The chemical problem at this site on the bacterial DUF1445 domain-containing protein is how to cover a mixed surface. A short helix, a neighboring strand and several loops place aliphatic side chains beside polar and charged ones, so a binder has to bury the hydrocarbon without leaving polar groups cut off from both water and hydrogen-bond partners.

Target sequence: MIGCSFSFEAELLAAGIEVRHITEGVNVPMYNTNLPLQGAGALHGNMVVSMRPIPASQVAKAVEVTAAIPRVHGAPIHVGNPASLGIKDLSHPDYGDPVTIKDGELPVFWPCGVTPQNAIM

Starting nanobody (VHH) sequence: EVKLVESGGGLVQPGGSLRLSCAASGFTGSFILMGWYRQTPGKQRDLVADIGSSGSTVYGDSVKGRFTISRDNTKNTVYLQMNSLKPEDTAVYYCARLDREGGRLVLYWGQGTQVTVSS

Predicted starting complex, target first:
Amino acid sequence: MIGCSFSFEAELLAAGIEVRHITEGVNVPMYNTNLPLQGAGALHGNMVVSMRPIPASQVAKAVEVTAAIPRVHGAPIHVGNPASLGIKDLSHPDYGDPVTIKDGELPVFWPCGVTPQNAIM
Amino acid sequence: EVKLVESGGGLVQPGGSLRLSCAASGFTGSFILMGWYRQTPGKQRDLVADIGSSGSTVYGDSVKGRFTISRDNTKNTVYLQMNSLKPEDTAVYYCARLDREGGRLVLYWGQGTQVTVSS
């Protein structure tokens, strides 16, 4: 699994929030975005995000739980329409595996903390 | 300074009604949702109702059909109409607001208002 920490997922589970890729036994879906990485020097490219579908009723709790862990990634950067991030098709992640999104769920996007390996150069 | 101010809590008999209000002021971010959560001692806050910027609503299972959330767009205020109240609805009710600020989601909470349903 490229670049995503598991530690905030334990906090989601402890709060009673299903983590869909864990339930389905696959790798978390990750997507290249249109958001430039903030930085100077040799680091370039765009942010990669992970996506987890969250029931609409639990979105605020997911934000609260993960915001308390800023060392890992902190709060999500976006909820809802993937086109706002330049993501064309949630069923075709750039990394990891697609997951089922059920009725009444919203896609929630966290920064994935690690750019693709070629951006490190 | 951002502020969420709840009002309308109190003591009511089972079967009664209350109307909560939450007035938002000082926010400069993009509004995503506002709503109500409730908490009893020793438990986590549970969703009661949310209303999004599009007007879409979400309700907790235990209140669906009895509670109605609405928003006054001109006053940055959300309301919770609480009908057919039960002792199990006794809790501190918190207003919450989710904004997008500087490319991130930020969640704000009010100070809470007590609702007590008791015969």

Numbering runs sequentially along each chain and follows no antibody scheme. All structures and effects described here are computed predictions, and none has been checked in the lab. Every edit is on the binder, and each variant is compared with the parent sequence, meaning the best design up to that point.

The first variant changes V to Y at position 58 in CDR2, where valine rests against A56 of the target helix. The edit is predicted to destabilize the complex, and valine stays. The variant has no reliable binding geometry to inspect, though one possibility is that the tyrosine hydroxyl is poorly accommodated here.

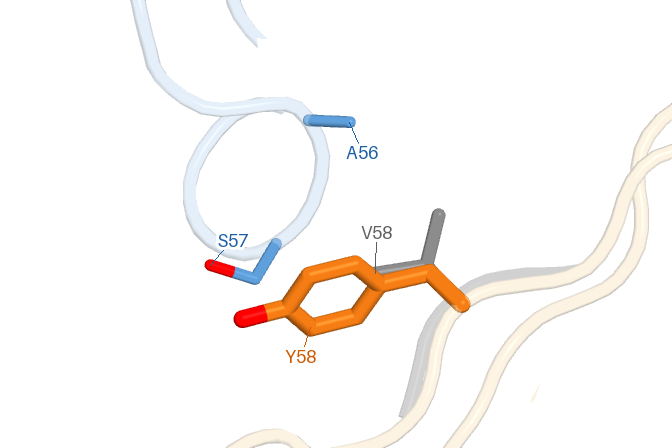
V to Y at position 58, laid onto the parent's pose, with the old side chain in gray, the new one in orange and target A56 and S57 in blue. Here and below, any dashes link polar atoms that lie close in one sampled model; the text goes by what most predictions agree on, which may be fewer bonds.

Also in CDR2 is G to L at position 52, where glycine makes no consistent contact with the target. This is expected to help, and L52 joins the parent sequence. Leucine just reaches target L106, so the gain may come from a little hydrophobic contact, a less flexible backbone, or both.

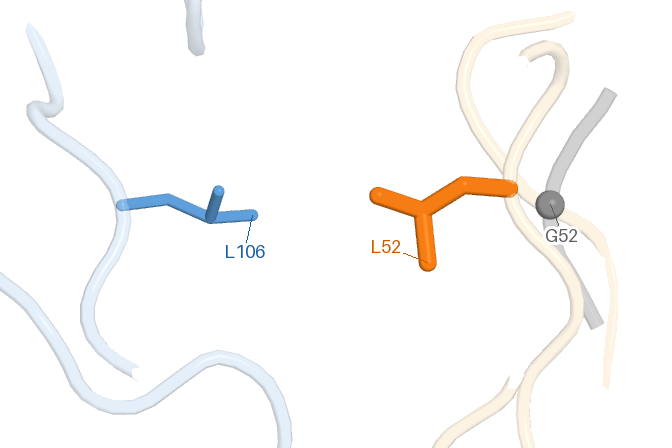
G to L at position 52, shown with target L106.

In CDR3, G to Y at position 103 replaces a residue that only grazes target I77. Predicted stability is about the same, so glycine stays. Tyrosine hydrogen-bonds to the backbone of target P36 and packs against P36, Q38 and M47. Meanwhile, binder R100 loses its hydrogen bond to target H78, and binder V58 and L105 lose contact with target S57 and V63, respectively. The gains and losses plausibly cancel.

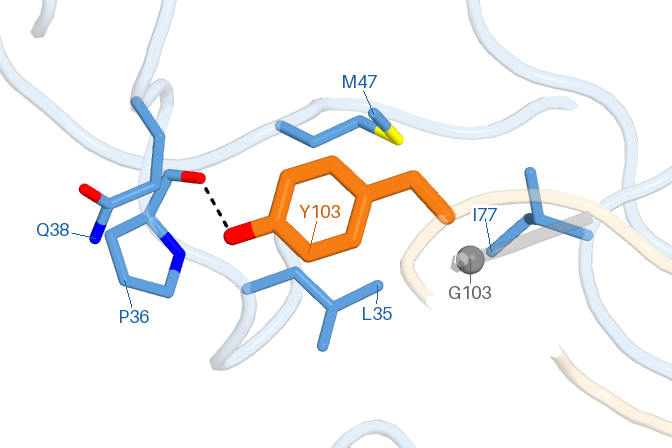
G to Y at position 103, with target L35, P36, Q38, M47 and I77.

R to G at position 100 edits the CDR3 arginine that hydrogen-bonds to target H78. The change is expected to hurt and is dropped. Glycine keeps no steady contact, and binder L105 also comes off target V63. The loop probably benefits from a side chain long enough to reach the target strand, and glycine may loosen it as well.

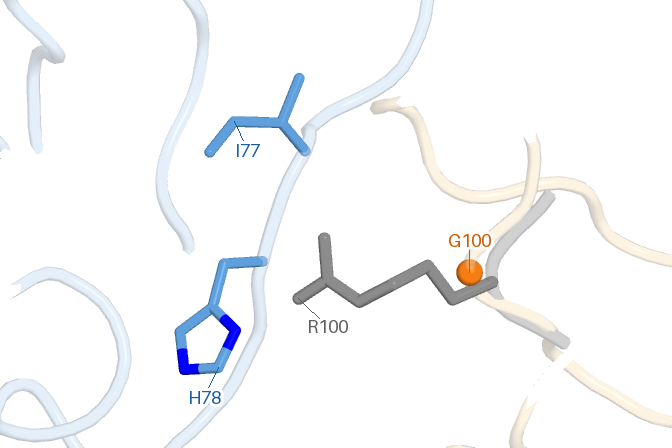
R to G at position 100, beside target I77 and H78.

In CDR1, L to V at position 33 shortens a residue with no lasting target contact. The prediction is essentially unchanged, and leucine is retained. Valine does not engage the target either. Elsewhere, binder L47 and W109 gain contacts with target A56 and A60, while binder V58 and L105 lose those with target S57 and V63, which looks like an even exchange along the helix.

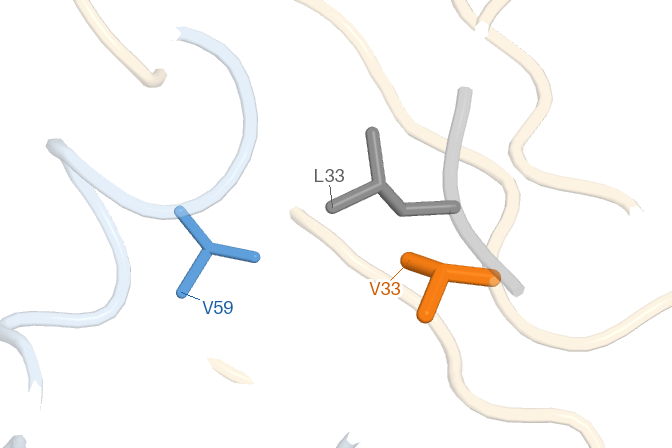
L to V at position 33, shown with target V59.

The next edit is D to L at position 50, a CDR2 aspartate that only brushes target A56. It is predicted to destabilize the complex strongly and is discarded. No dependable bound arrangement emerges. So light a contact does not explain so large a loss; the aspartate may instead support the binder's own structure or its local electrostatics.

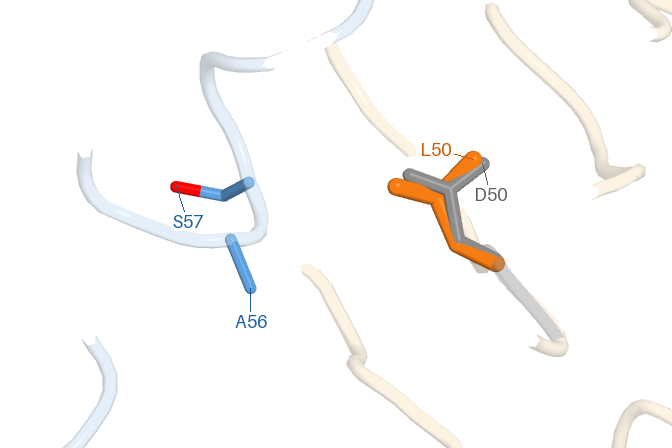
D to L at position 50, overlaid on the parent's pose near target A56 and S57.

Another variant combines D to Y at position 50 with G to L at position 103, where the old residues lightly touch target A56 and I77, respectively. Together they are expected to hurt badly, and neither is kept. The binder cannot be placed with confidence. Losing the aspartate is a reasonable suspect given the preceding variant, but the pair does not separate the two effects.

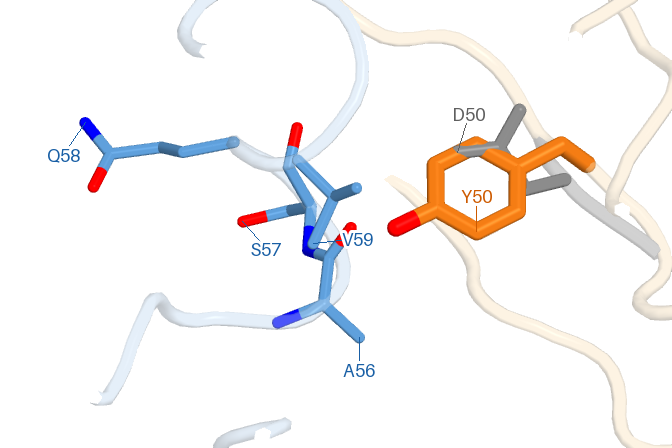
D to Y at position 50, overlaid on the parent's pose with target A56, S57, Q58 and V59.

L to K at position 107 alters a CDR3 leucine that lies against target A60 and E64. A less stable complex is predicted, so leucine remains. Lysine could in principle pair with the glutamate, but there is no trustworthy pose to support that. A branched hydrocarbon probably suits the alanine methyl group and the glutamate's nonpolar stem better than a flexible, charged chain does.

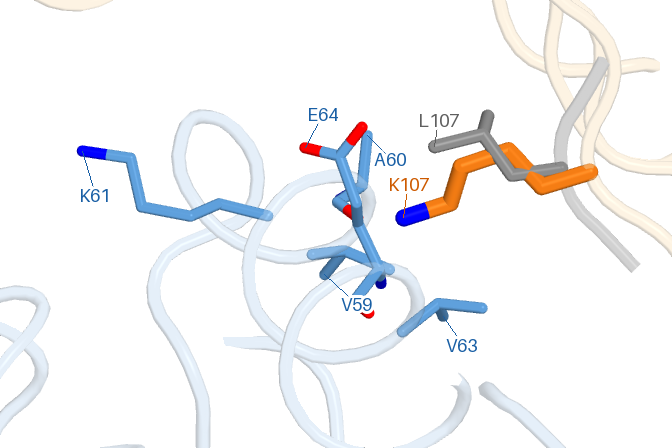
L to K at position 107, placed on the parent's pose among target V59, A60, K61, V63 and E64.

G to W at position 103 comes paired with L to W at position 105. The glycine grazes target I77, while the leucine packs against target V63 and P76 through V79 and shares a backbone-to-backbone hydrogen bond with P76. The pair is predicted to be highly destabilizing and is set aside. No clear binding mode remains. An indole may be too large for the leucine's closely surrounded position, although either edit could contribute.

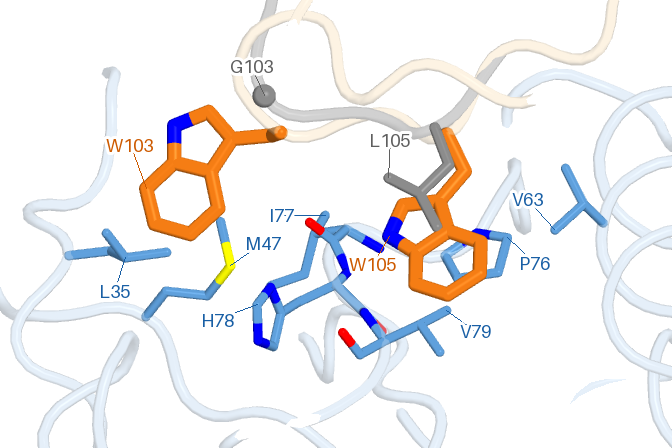
G to W at position 103 and L to W at position 105, on the parent's pose with target L35, M47, V63 and P76 through V79.

D to V at position 50 puts a compact, branched side chain where aspartate skims target A56. The expected harm is large, and the parent sequence stands. The modelled binder again lacks a well-defined placement. Since valine is close to aspartate in size, excess bulk is an unlikely explanation, and lost polarity or charge is more plausible.

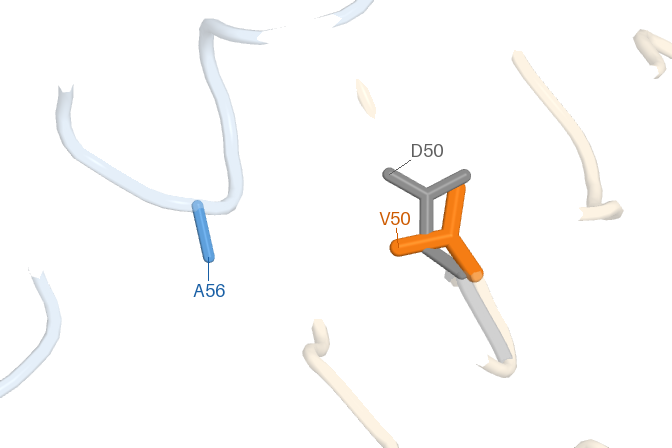
D to V at position 50, overlaid on the parent's pose beside target A56.

With D to W at position 50, a broad aromatic ring replaces that same light contact with target A56. This is predicted to destabilize the complex severely and is not adopted. The bound geometry is uncertain, but whatever surface tryptophan offers apparently cannot make up for the carboxylate.

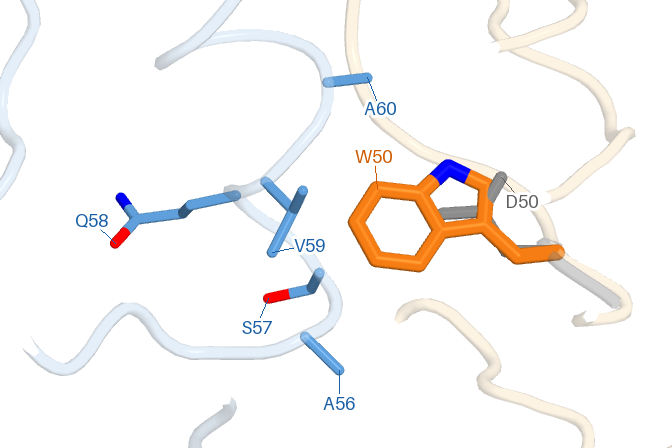
D to W at position 50, laid onto the parent's pose with target A56 through A60.

G to E at position 103 introduces an acid where glycine sits at the edge of target I77. The edit is expected to hurt and is left out. Glutamate only brushes target M47 and I77; binder L52 settles onto target L106, and binder L105 loses target V63. The likely cost is a charge placed beside nonpolar side chains with no partner to offset it.

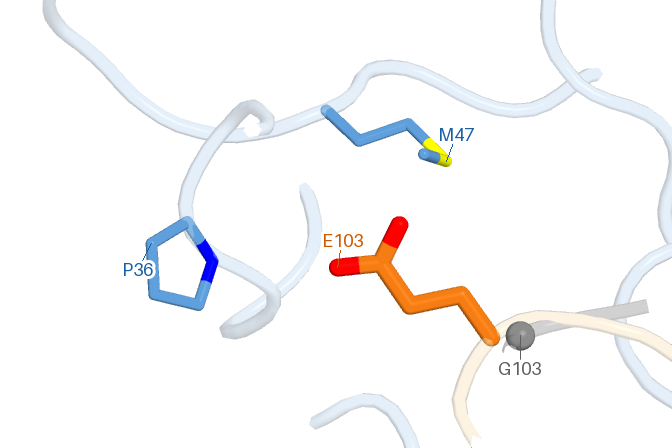
G to E at position 103, shown with target P36 and M47.

Next door, R to F at position 104 replaces an arginine that hydrogen-bonds to the backbone of target A75. The swap is predicted to be roughly neutral, so arginine is kept. Phenylalanine packs against target H73, A75, I77 and P111, and binder L47 picks up target A56. However, binder L105 loses target V63 and V79, and binder V58 loses target S57. The new packing seems only to repay the lost hydrogen bond and contacts.

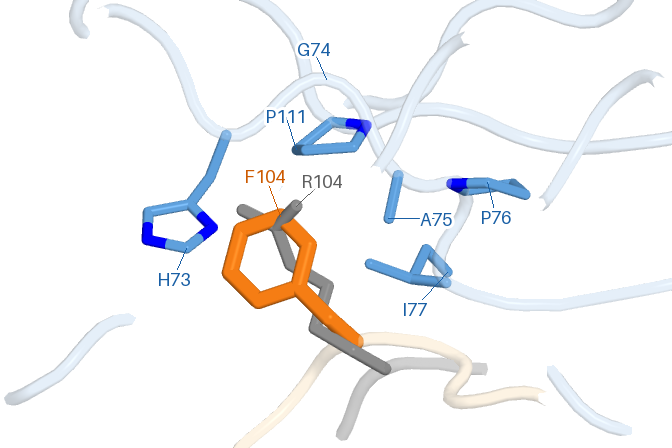
R to F at position 104, with target H73 through I77 and P111.

D to G at position 50 removes the side chain from the residue that borders target A56. Predicted stability falls sharply, and aspartate stays. There is no convincing pose to examine, but glycine cannot be too bulky, which strengthens the inference that the aspartate itself contributes something.

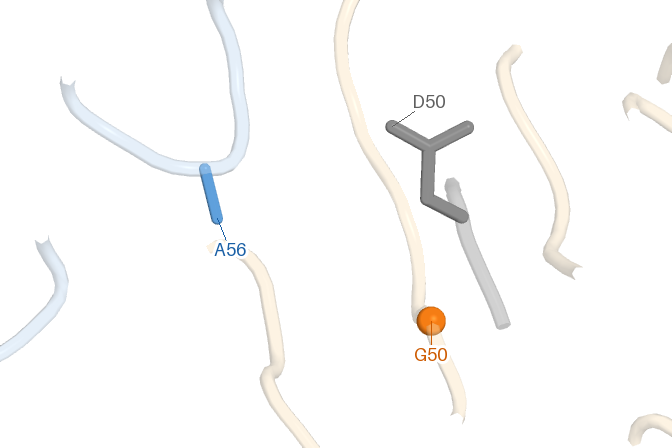
D to G at position 50, beside target A56.

Further along CDR2, S to D at position 54 changes a serine with no persistent target contact. This is predicted to stabilize the complex greatly, and the variant becomes the parent sequence. Aspartate hydrogen-bonds to target N81 and packs against it. Binder L47, L52 and R104 gain packing with target A56, L106 and A75, respectively, while binder V58 and L105 lose target S57 and V63. A carboxylate is a good acceptor for an asparagine amide, and this added anchor may help seat the rest of the interface.

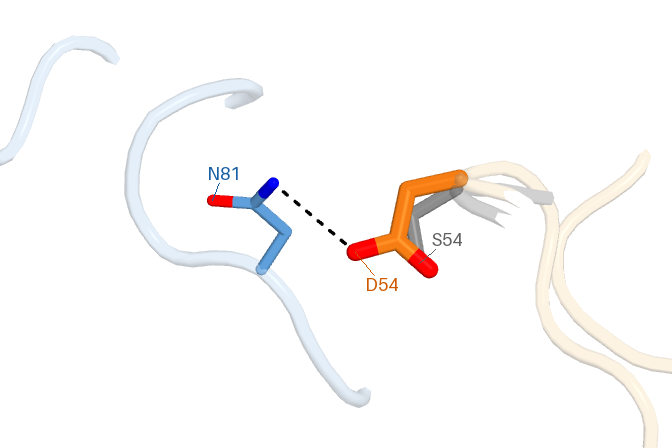
S to D at position 54 beside target N81, with the previous binder laid onto the new pose.

L to W at position 105 now appears alone, replacing the leucine that lies along target P76 through V79 and hydrogen-bonds to the P76 backbone. It is expected to hurt a great deal, so leucine is retained. The complex has no reliable geometry. This edit is therefore damaging by itself, probably because the larger ring disrupts the close packing and backbone pairing.

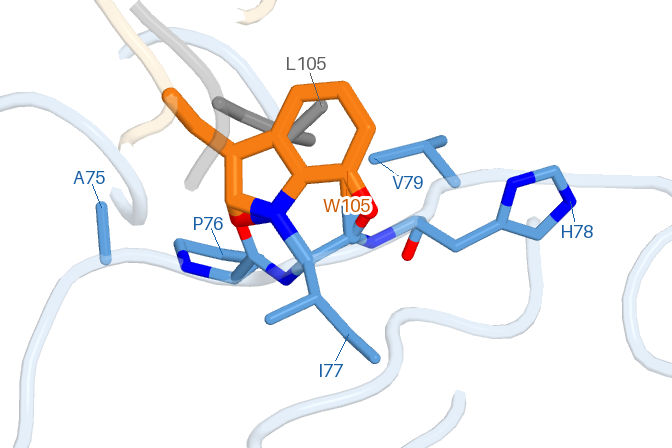
L to W at position 105, with target A75 through V79.

The next variant joins L to I at position 98 with G to Y at position 103. In the parent sequence, these CDR3 residues pack against target V63 and graze target I77, respectively. The combination is expected to help, and both edits are carried forward. Isoleucine only lightly touches target V59 and V63, while tyrosine hydrogen-bonds to the backbone of target P36 and covers Q38, M47 and I77. Binder R100 trades its hydrogen bonds to target I77 and H78 for packing on I77, and binder L105 regains target V63 but loses V79. Tyrosine alone is neutral in an earlier parent lacking D54, and isoleucine has no separate test, so neither edit can take the credit.

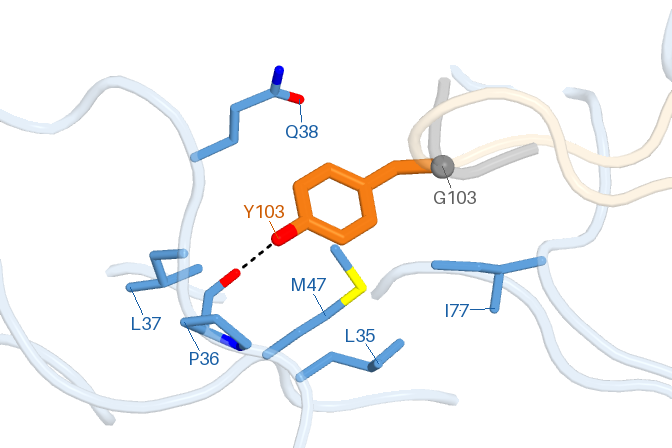
G to Y at position 103, with target L35 through Q38, M47 and I77.

V to F at position 58 places an aromatic ring where valine meets target A56. Little changes in predicted stability, and valine stays. Phenylalanine keeps that contact and reaches target G104 and L106, and binder L105 recovers target V79. Perhaps offsetting this, binder D54 loses its hydrogen bond to target N81 and binder W109 leaves target A60. A ring can evidently fit, so the tyrosine result may reflect its hydroxyl or its different parent.

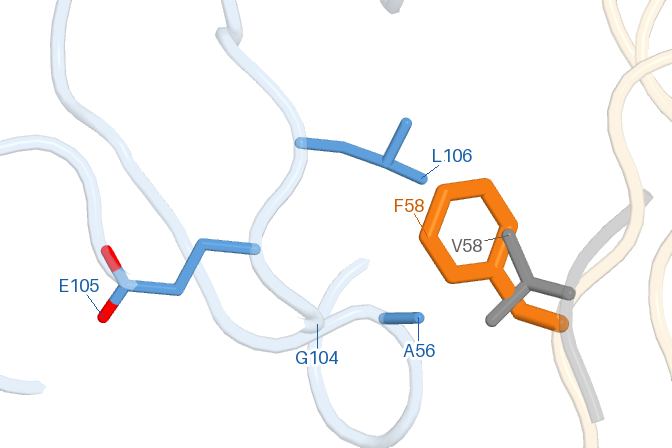
V to F at position 58, with target A56, G104, E105 and L106.

L to F at position 52 enlarges the side chain resting on target L106. The edit is predicted to destabilize the complex and is not kept. Phenylalanine contacts target A56 and L106, binder V58 gains target S57, and binder I98 gains target A60 and V63. Yet binder L47 loses target A56, and binder D54 loses both its hydrogen bond and its packing with target N81. The ring may displace a polar anchor worth more than the added packing.

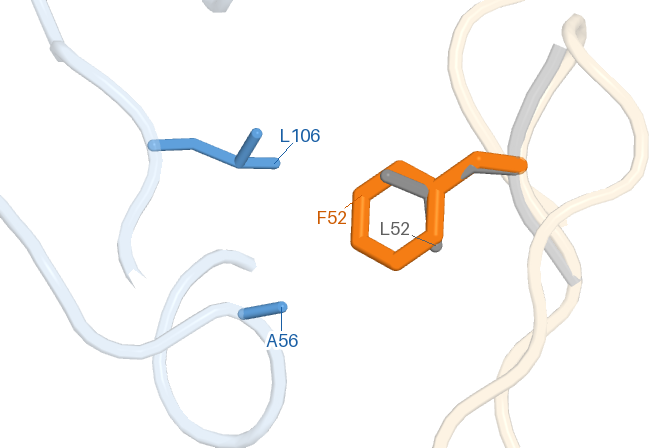
L to F at position 52 near target A56 and L106, with the previous binder laid onto the new pose.

The best design of the series carries G to L at position 52, S to D at position 54, L to I at position 98 and G to Y at position 103. Its interface is modelled with confidence, and its complex is predicted to be far more stable than the starting one.

Final sequence: EVKLVESGGGLVQPGGSLRLSCAASGFTGSFILMGWYRQTPGKQRDLVADILSDGSTVYGDSVKGRFTISRDNTKNTVYLQMNSLKPEDTAVYYCARIDREGYRLVLYWGQGTQVTVSS

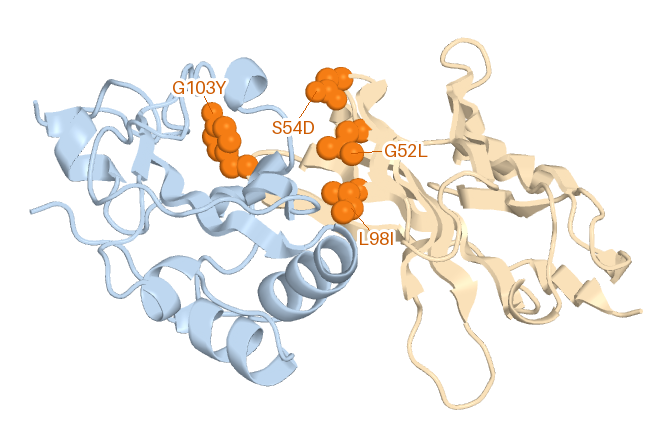
The whole final complex, with the target in pale blue, the binder in pale orange and the side chains that differ from the start as orange spheres.

For this target, the predictions favor aliphatic packing in the center with polar anchors around it. In CDR3, that means leucine at 105, packed along the target strand and backbone-paired with target P76, leucine at 107 against target A60 and E64, and a long side chain such as arginine at 100. Tyrosine at 103, reaching the loop around target P36, is favored together with isoleucine at 98. Binder framework residues Y37, L47 and W109 add cover on the target helix, and binder Q44 hydrogen-bonds to target K61, though no variant tests these positions.

In CDR2, the predictions favor aspartate at 54 facing target N81, leucine at 52 on target L106, a nonpolar valine or phenylalanine at 58, and aspartate at 50 despite its slight contact. They argue against hydrophobic residues or glycine at binder position 50, tryptophan at 105, lysine at 107, glutamate at 103, glycine at 100, tyrosine at 58 and phenylalanine at 52. Extra aromatic surface tends to cost contacts elsewhere in these models, so it is best judged by its effect on the whole interface.